Target, the DNA mismatch repair protein MutT from Streptomyces (possibly a single domain of it): MDPRPVPSPPGGPPVSNASVLLHNDAGAYLLHLRDNLPGIWEPGSWALPGGGREPGDRSLAETARRELREETGLDLPGLEPFAVETATGIDGSPVLIQVFTARWNGDPATLHLTEGVLLHWFRPEVMPRLRLAPSTLELVHRHAGLPAPTGWPVSPQEPPAGETGADPPGRRP

Starting nanobody (VHH): EVQLVESGGGLVQAGGSLRLSCVASGIIFDNQLMAWYRQPPGNERDWVATIFGSIILYADSVKGRFTVSRDNAKNTLYLQMNSLEPEDTATYYCWDDYRDIWGQGTLVTVSS

Co-folded model of the target and the binder:
Amino acid sequence: MDPRPVPSPPGGPPVSNASVLLHNDAGAYLLHLRDNLPGIWEPGSWALPGGGREPGDRSLAETARRELREETGLDLPGLEPFAVETATGIDGSPVLIQVFTARWNGDPATLHLTEGVLLHWFRPEVMPRLRLAPSTLELVHRHAGLPAPTGWPVSPQEPPAGETGADPPGRRP
Amino acid sequence: EVQLVESGGGLVQAGGSLRLSCVASGIIFDNQLMAWYRQPPGNERDWVATIFGSIILYADSVKGRFTVSRDNAKNTLYLQMNSLEPEDTATYYCWDDYRDIWGQGTLVTVSS
Repeated sequence: MDPRPVPSPPGGPPVSNASVLLHNDAGAYLLHLRDNLPGIWEPGSWALPGGGREPGDRSLAETARRELREETGLDLPGLEPFAVETATGIDGSPVLIQVFTARWNGDPATLHLTEGVLLHWFRPEVMPRLRLAPSTLELVHRHAGLPAPTGWPVSPQEPPAGETGADPPGRRP
Repeated sequence: EVQLVESGGGLVQAGGSLRLSCVASGIIFDNQLMAWYRQPPGNERDWVATIFGSIILYADSVKGRFTVSRDNAKNTLYLQMNSLEPEDTATYYCWDDYRDIWGQGTLVTVSS
């Protein structure tokens, strides 16, 4: 059956974000380093590739694929649902994020064609030394089959509202 | 080619209950977004509820009366509808966001 090319129904689902937990056969995970600029959200933090749903995205999987391509240059069609996370949007409203997994065994140095500062493979044991976006360590431990990080509360950071020109997490048209 | 099939609709008196089922012909992942929508006669399709991993969200109009659950072994999503009101009369649809597919719908009619 052809997908129905219909705008989102009124009051559509409140979930508006997707991210990708990309892993390789060496047990490492791909993170990207956000720009360390004054006034941006989470400056200098390592995060999963991802972002907000746009009107042309027919599914959160398409959102994840588009954001992965924009941020890393990778076009991976086989994203699989993995987890759902809660975050705080720019305006303080709750945001739900669909986390997908994908496997890739390539060299991140070949991918420095897009925005952001750096892409790098990290093994879980190194990650506590990094400044990570919220939930990232917990997601990696869950995927790797490691115990949940103890004593490590999830502390959502408040992003700047509306100043970037990008759709904030949790905003829906 | 996954298909969704809703069932369990019918005619019920106000104050009654119904349980709707949405059976998928393929694998439904625990951590993908699934939702229930409804379309009242002559109106647009309205969001009813979302199940998303362990998180379940409800539209204000159904909070406390409707419950979503799933049975992964049966690839089935459920909508338990209690304390039904005539305003709940609609065709109820199941939606799989990951695949962007809808079921055919099941009609629920609530008489006063």

The site spanned the target's G11–V15 loop, a stretch from R53 to A61 that ends in a helix, and a neighboring sheet surface formed by residues between L79 and F100. Both chains are numbered sequentially, so nanobody positions follow no antibody scheme. All structures and outcomes here came from computational prediction and assessment of the interface, with nothing measured. Each step edited the baseline, the best design up to that point.

## Step 1: F52W

With F52W in CDR2, predicted affinity stayed about level. The phenylalanine had rested on target V15, V84 and L96. Tryptophan gave up V15, kept the other two, reached L60, I97 and Q98, and hydrogen-bonded to Q98. The surface apparently accommodated a larger ring without rewarding it, and F52 stayed.

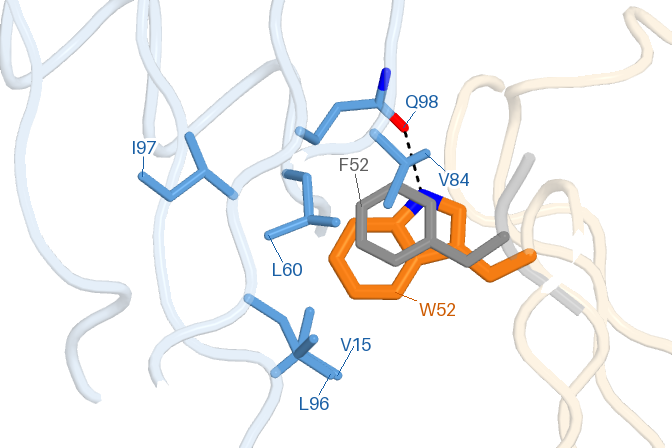
F52W near target V15, L60, V84, L96, I97 and Q98, with the old side chain gray, the new one orange and target residues blue. The close-ups each come from a single predicted structure, whose polar contacts are dashed; the text follows the consensus of the predictions, so the two can differ.

## Step 2: L33I

L33I, in CDR1, was predicted to bind more weakly. Leucine had packed against target V15, whereas isoleucine lay against the more polar Q98, and binder L57 lost touch with target P14. Branching closer to the backbone may have spoiled the fit, so leucine was kept.

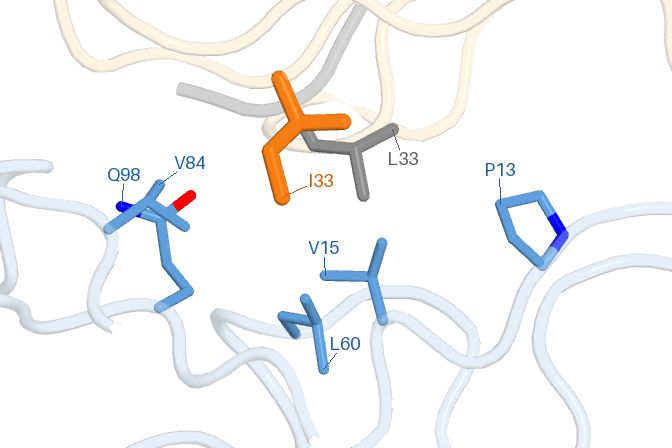
L33I with target P13, V15, L60, V84 and Q98.

## Step 3: D97S

The CDR3 edit D97S left the nanobody far less likely to bind, by the model. Aspartate had formed a salt bridge with target R53, packed against S59 and hydrogen-bonded to the backbone of L60. Serine is shorter and uncharged, so it cannot make that salt bridge. No reliable pose emerged, and the edit was dropped.

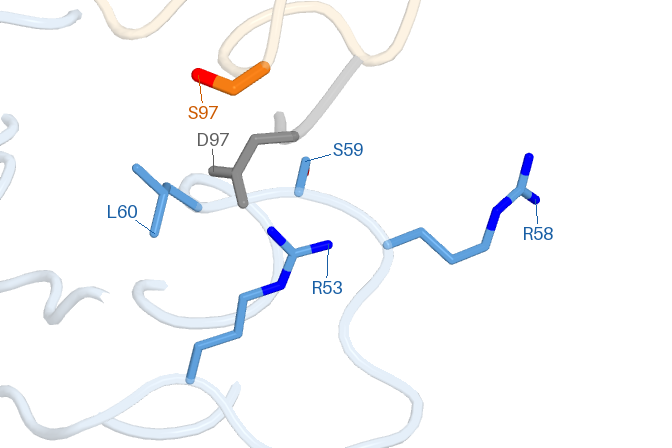
D97S beside target R53, R58, S59 and L60.

## Step 4: I55H

I55H, in CDR2, made little difference to predicted binding. Histidine preserved isoleucine's contact with target L96 and added a hydrogen bond to T86, while binder F52 picked up target L60. The new bond may only have repaid the cost of taking a polar group out of water. The baseline retained I55.

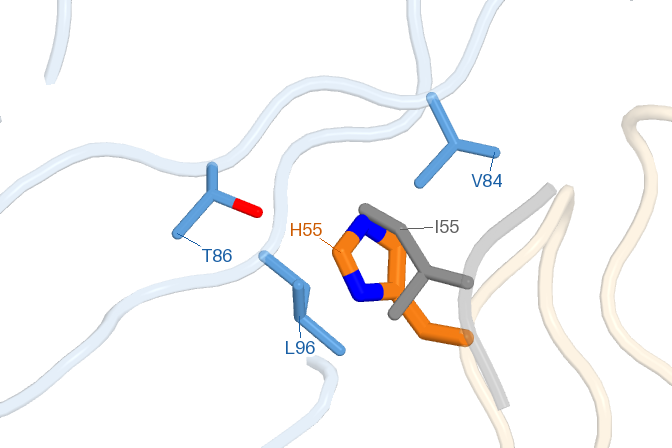
I55H alongside target V84, T86 and L96.

## Step 5: Y98N

Predicted affinity fell sharply with Y98N in CDR3. Tyrosine had nestled against target A61, P81 and F100 and hydrogen-bonded to the L79 backbone. Asparagine can form hydrogen bonds but probably lacked the reach and nonpolar surface for this patch. The variant could not be placed with confidence and was discarded.

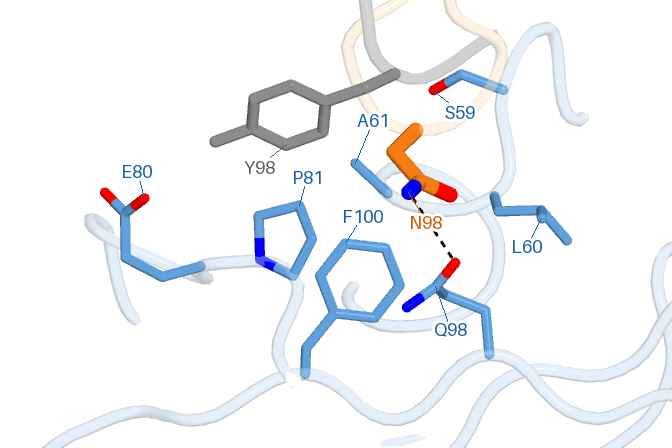
Y98N among target S59, L60, A61, E80, P81, Q98 and F100.

## Step 6: D97N

D97N was predicted to bind far more weakly. Asparagine nearly matches aspartate in shape and can still accept a hydrogen bond, yet it gave no dependable pose. This pointed to the negative charge facing target R53 as the missing ingredient, and D97 remained.

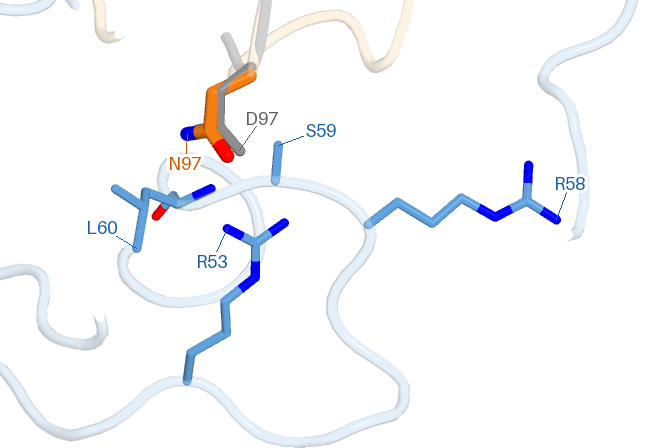
D97N laid onto the baseline's pose, with target R53, R58, S59 and L60.

## Step 7: D97L

By the model, D97L made binding much less likely. Leucine branches like aspartate but can neither pair with target R53 nor accept a hydrogen bond from the L60 backbone. The pose became uncertain, suggesting that nonpolar bulk was no substitute, and the edit was set aside.

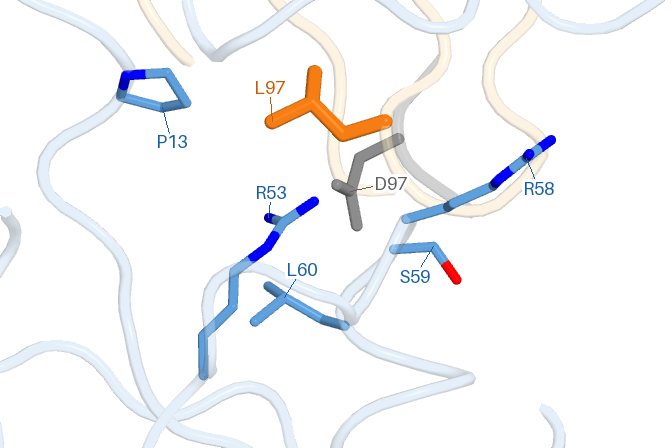
D97L superimposed on the baseline's pose, near target P13, R53, R58, S59 and L60.

## Step 8: Y98R

Y98R brought a steep fall in predicted affinity. Arginine has the length that asparagine lacked, but it is flexible and charged, likely a poor match for target A61, P81 and F100. With no trustworthy pose for either replacement, the aromatic ring seemed important, and Y98 stayed.

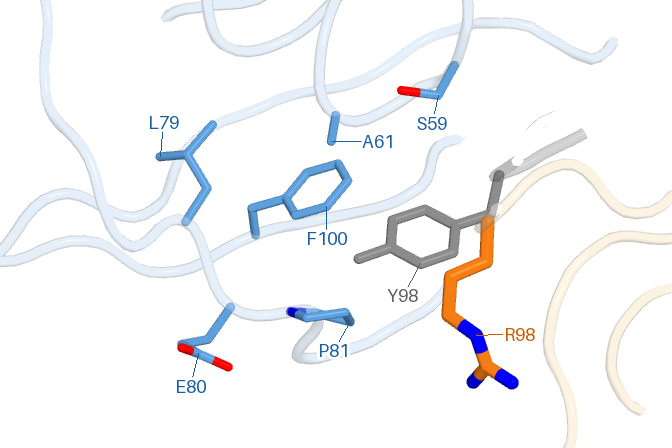
Y98R with target S59, A61, L79, E80, P81 and F100.

## Step 9: T50S

T50S, in CDR2, was predicted to bind more tightly. Threonine and serine both only grazed target P13, while binder L33 and L57 lost their respective contacts with target V15 and P14. The contacts did not explain the gain, though removing a methyl group may have eased crowding. This design became the baseline.

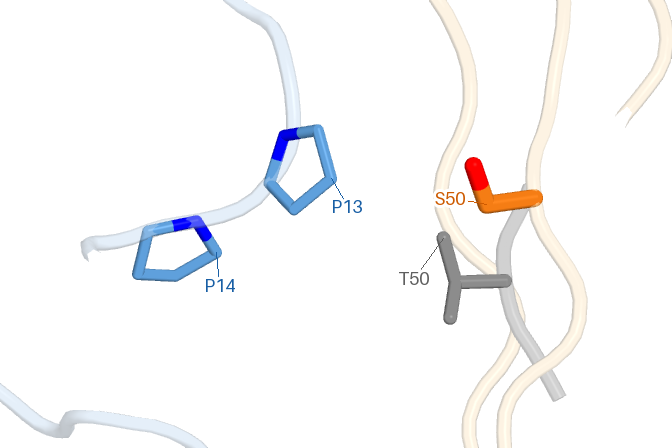
T50S next to target P13 and P14.

## Step 10: D97S with S50

On the new baseline, D97S sent predicted affinity far down. Aspartate had still paired with target R53, packed against S59 and L60, and bonded to the L60 backbone. Serine again yielded no credible pose, so S50 had evidently not relieved the need for an acid. The edit was rejected.

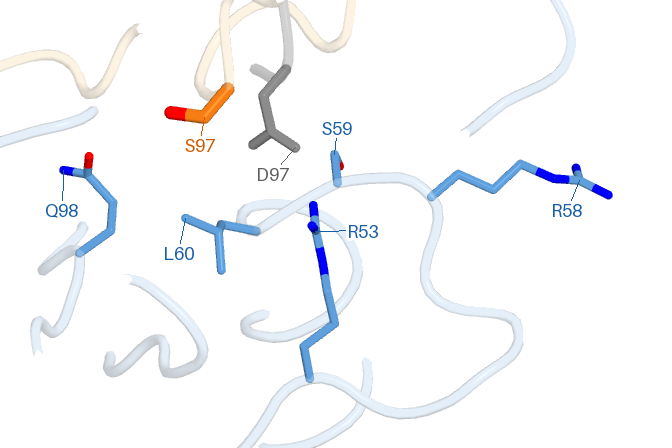
D97S near target R53, R58, S59, L60 and Q98.

## Step 11: L33V

L33V made the nanobody less likely to bind, by the model. In this baseline leucine leaned on target L60, whereas the shorter valine merely brushed V15, L60 and Q98. Binder W47 and L57 gained contact with target P14, but that did not compensate. Valine shares isoleucine's branching near the backbone, which suggested that leucine's shape mattered, and L33 was retained.

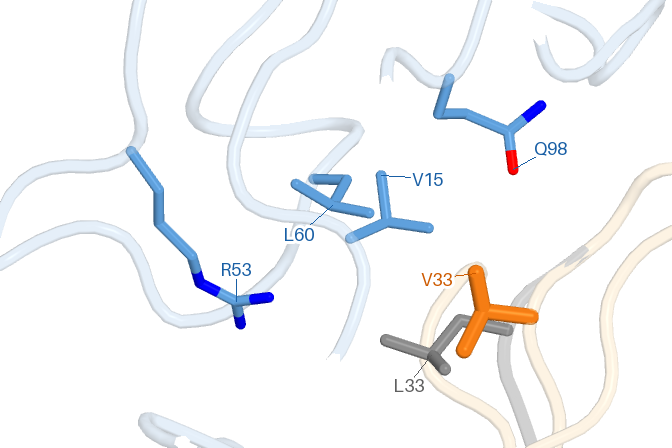
L33V with target V15, R53, L60 and Q98.

## Step 12: W95D

With W95D in CDR3, the design was predicted to bind much more weakly. Tryptophan had only skimmed target R53 and R58. An acid might seem suited to those arginines, but no convincing pose resulted. Such light contacts hardly explained the loss, and the ring may instead have supported the binder's own CDR3. W95 was kept.

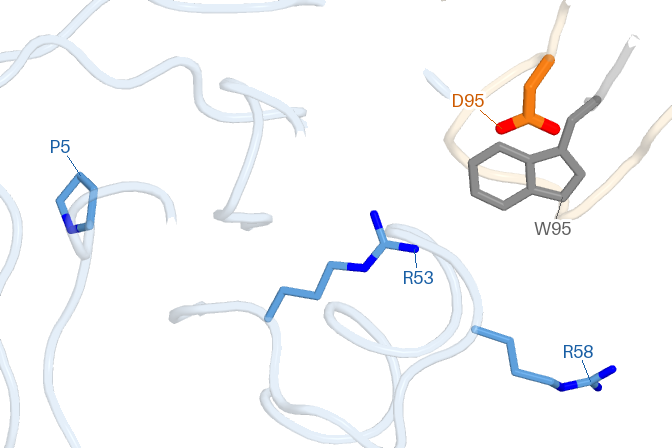
W95D beside target P5, R53 and R58.

## Step 13: D97E

D97E left predicted affinity essentially unchanged. Glutamate preserved the salt bridge to target R53, the packing on S59 and L60, and the hydrogen bond to the L60 backbone. The pose shifted, bringing binder F29 onto target E80 and binder L33 onto target V15, while binder D100 left target R58. Charge thus appeared to matter more than exact length. The baseline kept aspartate.

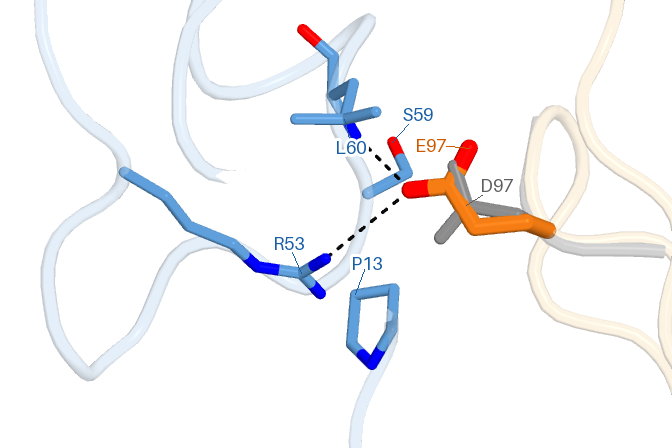
D97E with the old binder laid onto the new pose, showing target P13, R53, S59 and L60.

## Step 14: S50A

Predicted affinity rose with S50A. Where serine had scarcely met target P13, alanine packed against it. The pose moved, with binder L33 regaining target V15 and binder W47 and L57 settling on target P14. A small side chain without a hydroxyl plausibly suited the nonpolar proline ring, and A50 was carried forward.

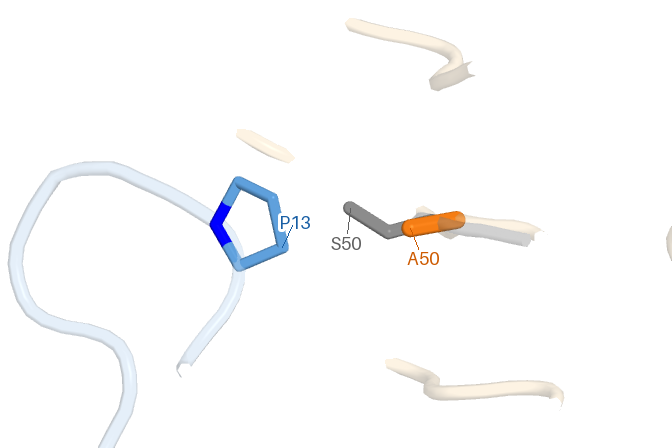
S50A facing target P13.

## Step 15: G53A

G53A, in CDR2, lowered predicted affinity. Alanine turned glycine's faint contact with target V84 into packing, and binder N31 and W102 gained target P81 and V6, respectively. These additions did not account for the decline. The loop may need a backbone conformation that glycine adopts more easily, and G53 stayed.

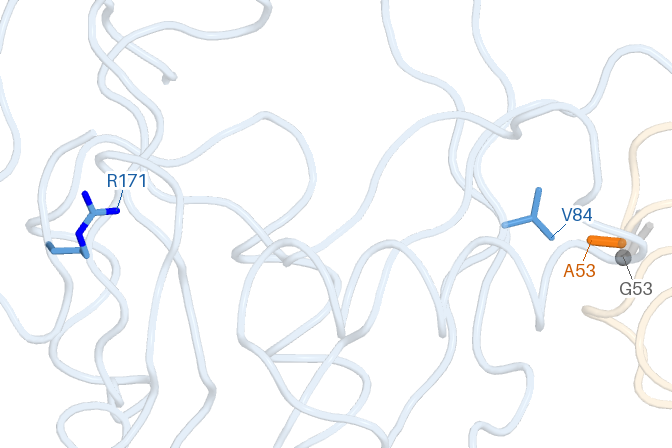
G53A with target V84 and R171.

## Step 16: F52E

F52E was far less likely to bind, by the model. Phenylalanine had covered target V15, V84, I97 and Q98. Glutamate probably put a charge against a largely nonpolar surface that had accepted either aromatic ring. Its pose could not be resolved reliably, and the edit was dropped.

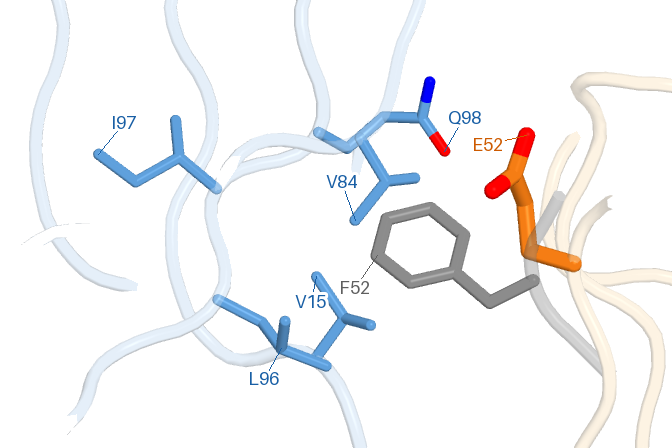
F52E among target V15, V84, L96, I97 and Q98.

## The resulting design

The best design overall came from step 14: EVQLVESGGGLVQAGGSLRLSCVASGIIFDNQLMAWYRQPPGNERDWVAAIFGSIILYADSVKGRFTVSRDNAKNTLYLQMNSLEPEDTATYYCWDDYRDIWGQGTLVTVSS

It differed from the start only by T50A, reached through serine, yet was predicted to bind far more tightly, with a confidently modelled interface.

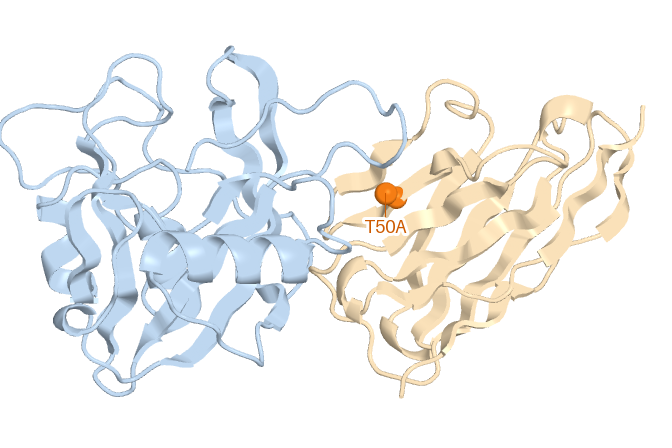
The final complex, with the target pale blue, the binder pale orange and the changed side chain as orange spheres.

## What this target wants

The predictions favor an acid at binder position 97, either D or E, to meet target R53 and the L60 backbone. They favor tyrosine at 98 against target A61, P81 and F100, and an aromatic residue, F or W, at 52 over target V84 and its neighbors. Position 50 did best as a small, nonpolar alanine against target P13, while 55 tolerated I or H. Binder F29, N31, Q32, W47, L57 and D100 also lined the interface but were never varied.

The models argue most strongly against a neutral residue at 97, N or R at 98, and an acid replacing F52 or W95. They also disfavor I or V in place of L33, and alanine in place of G53.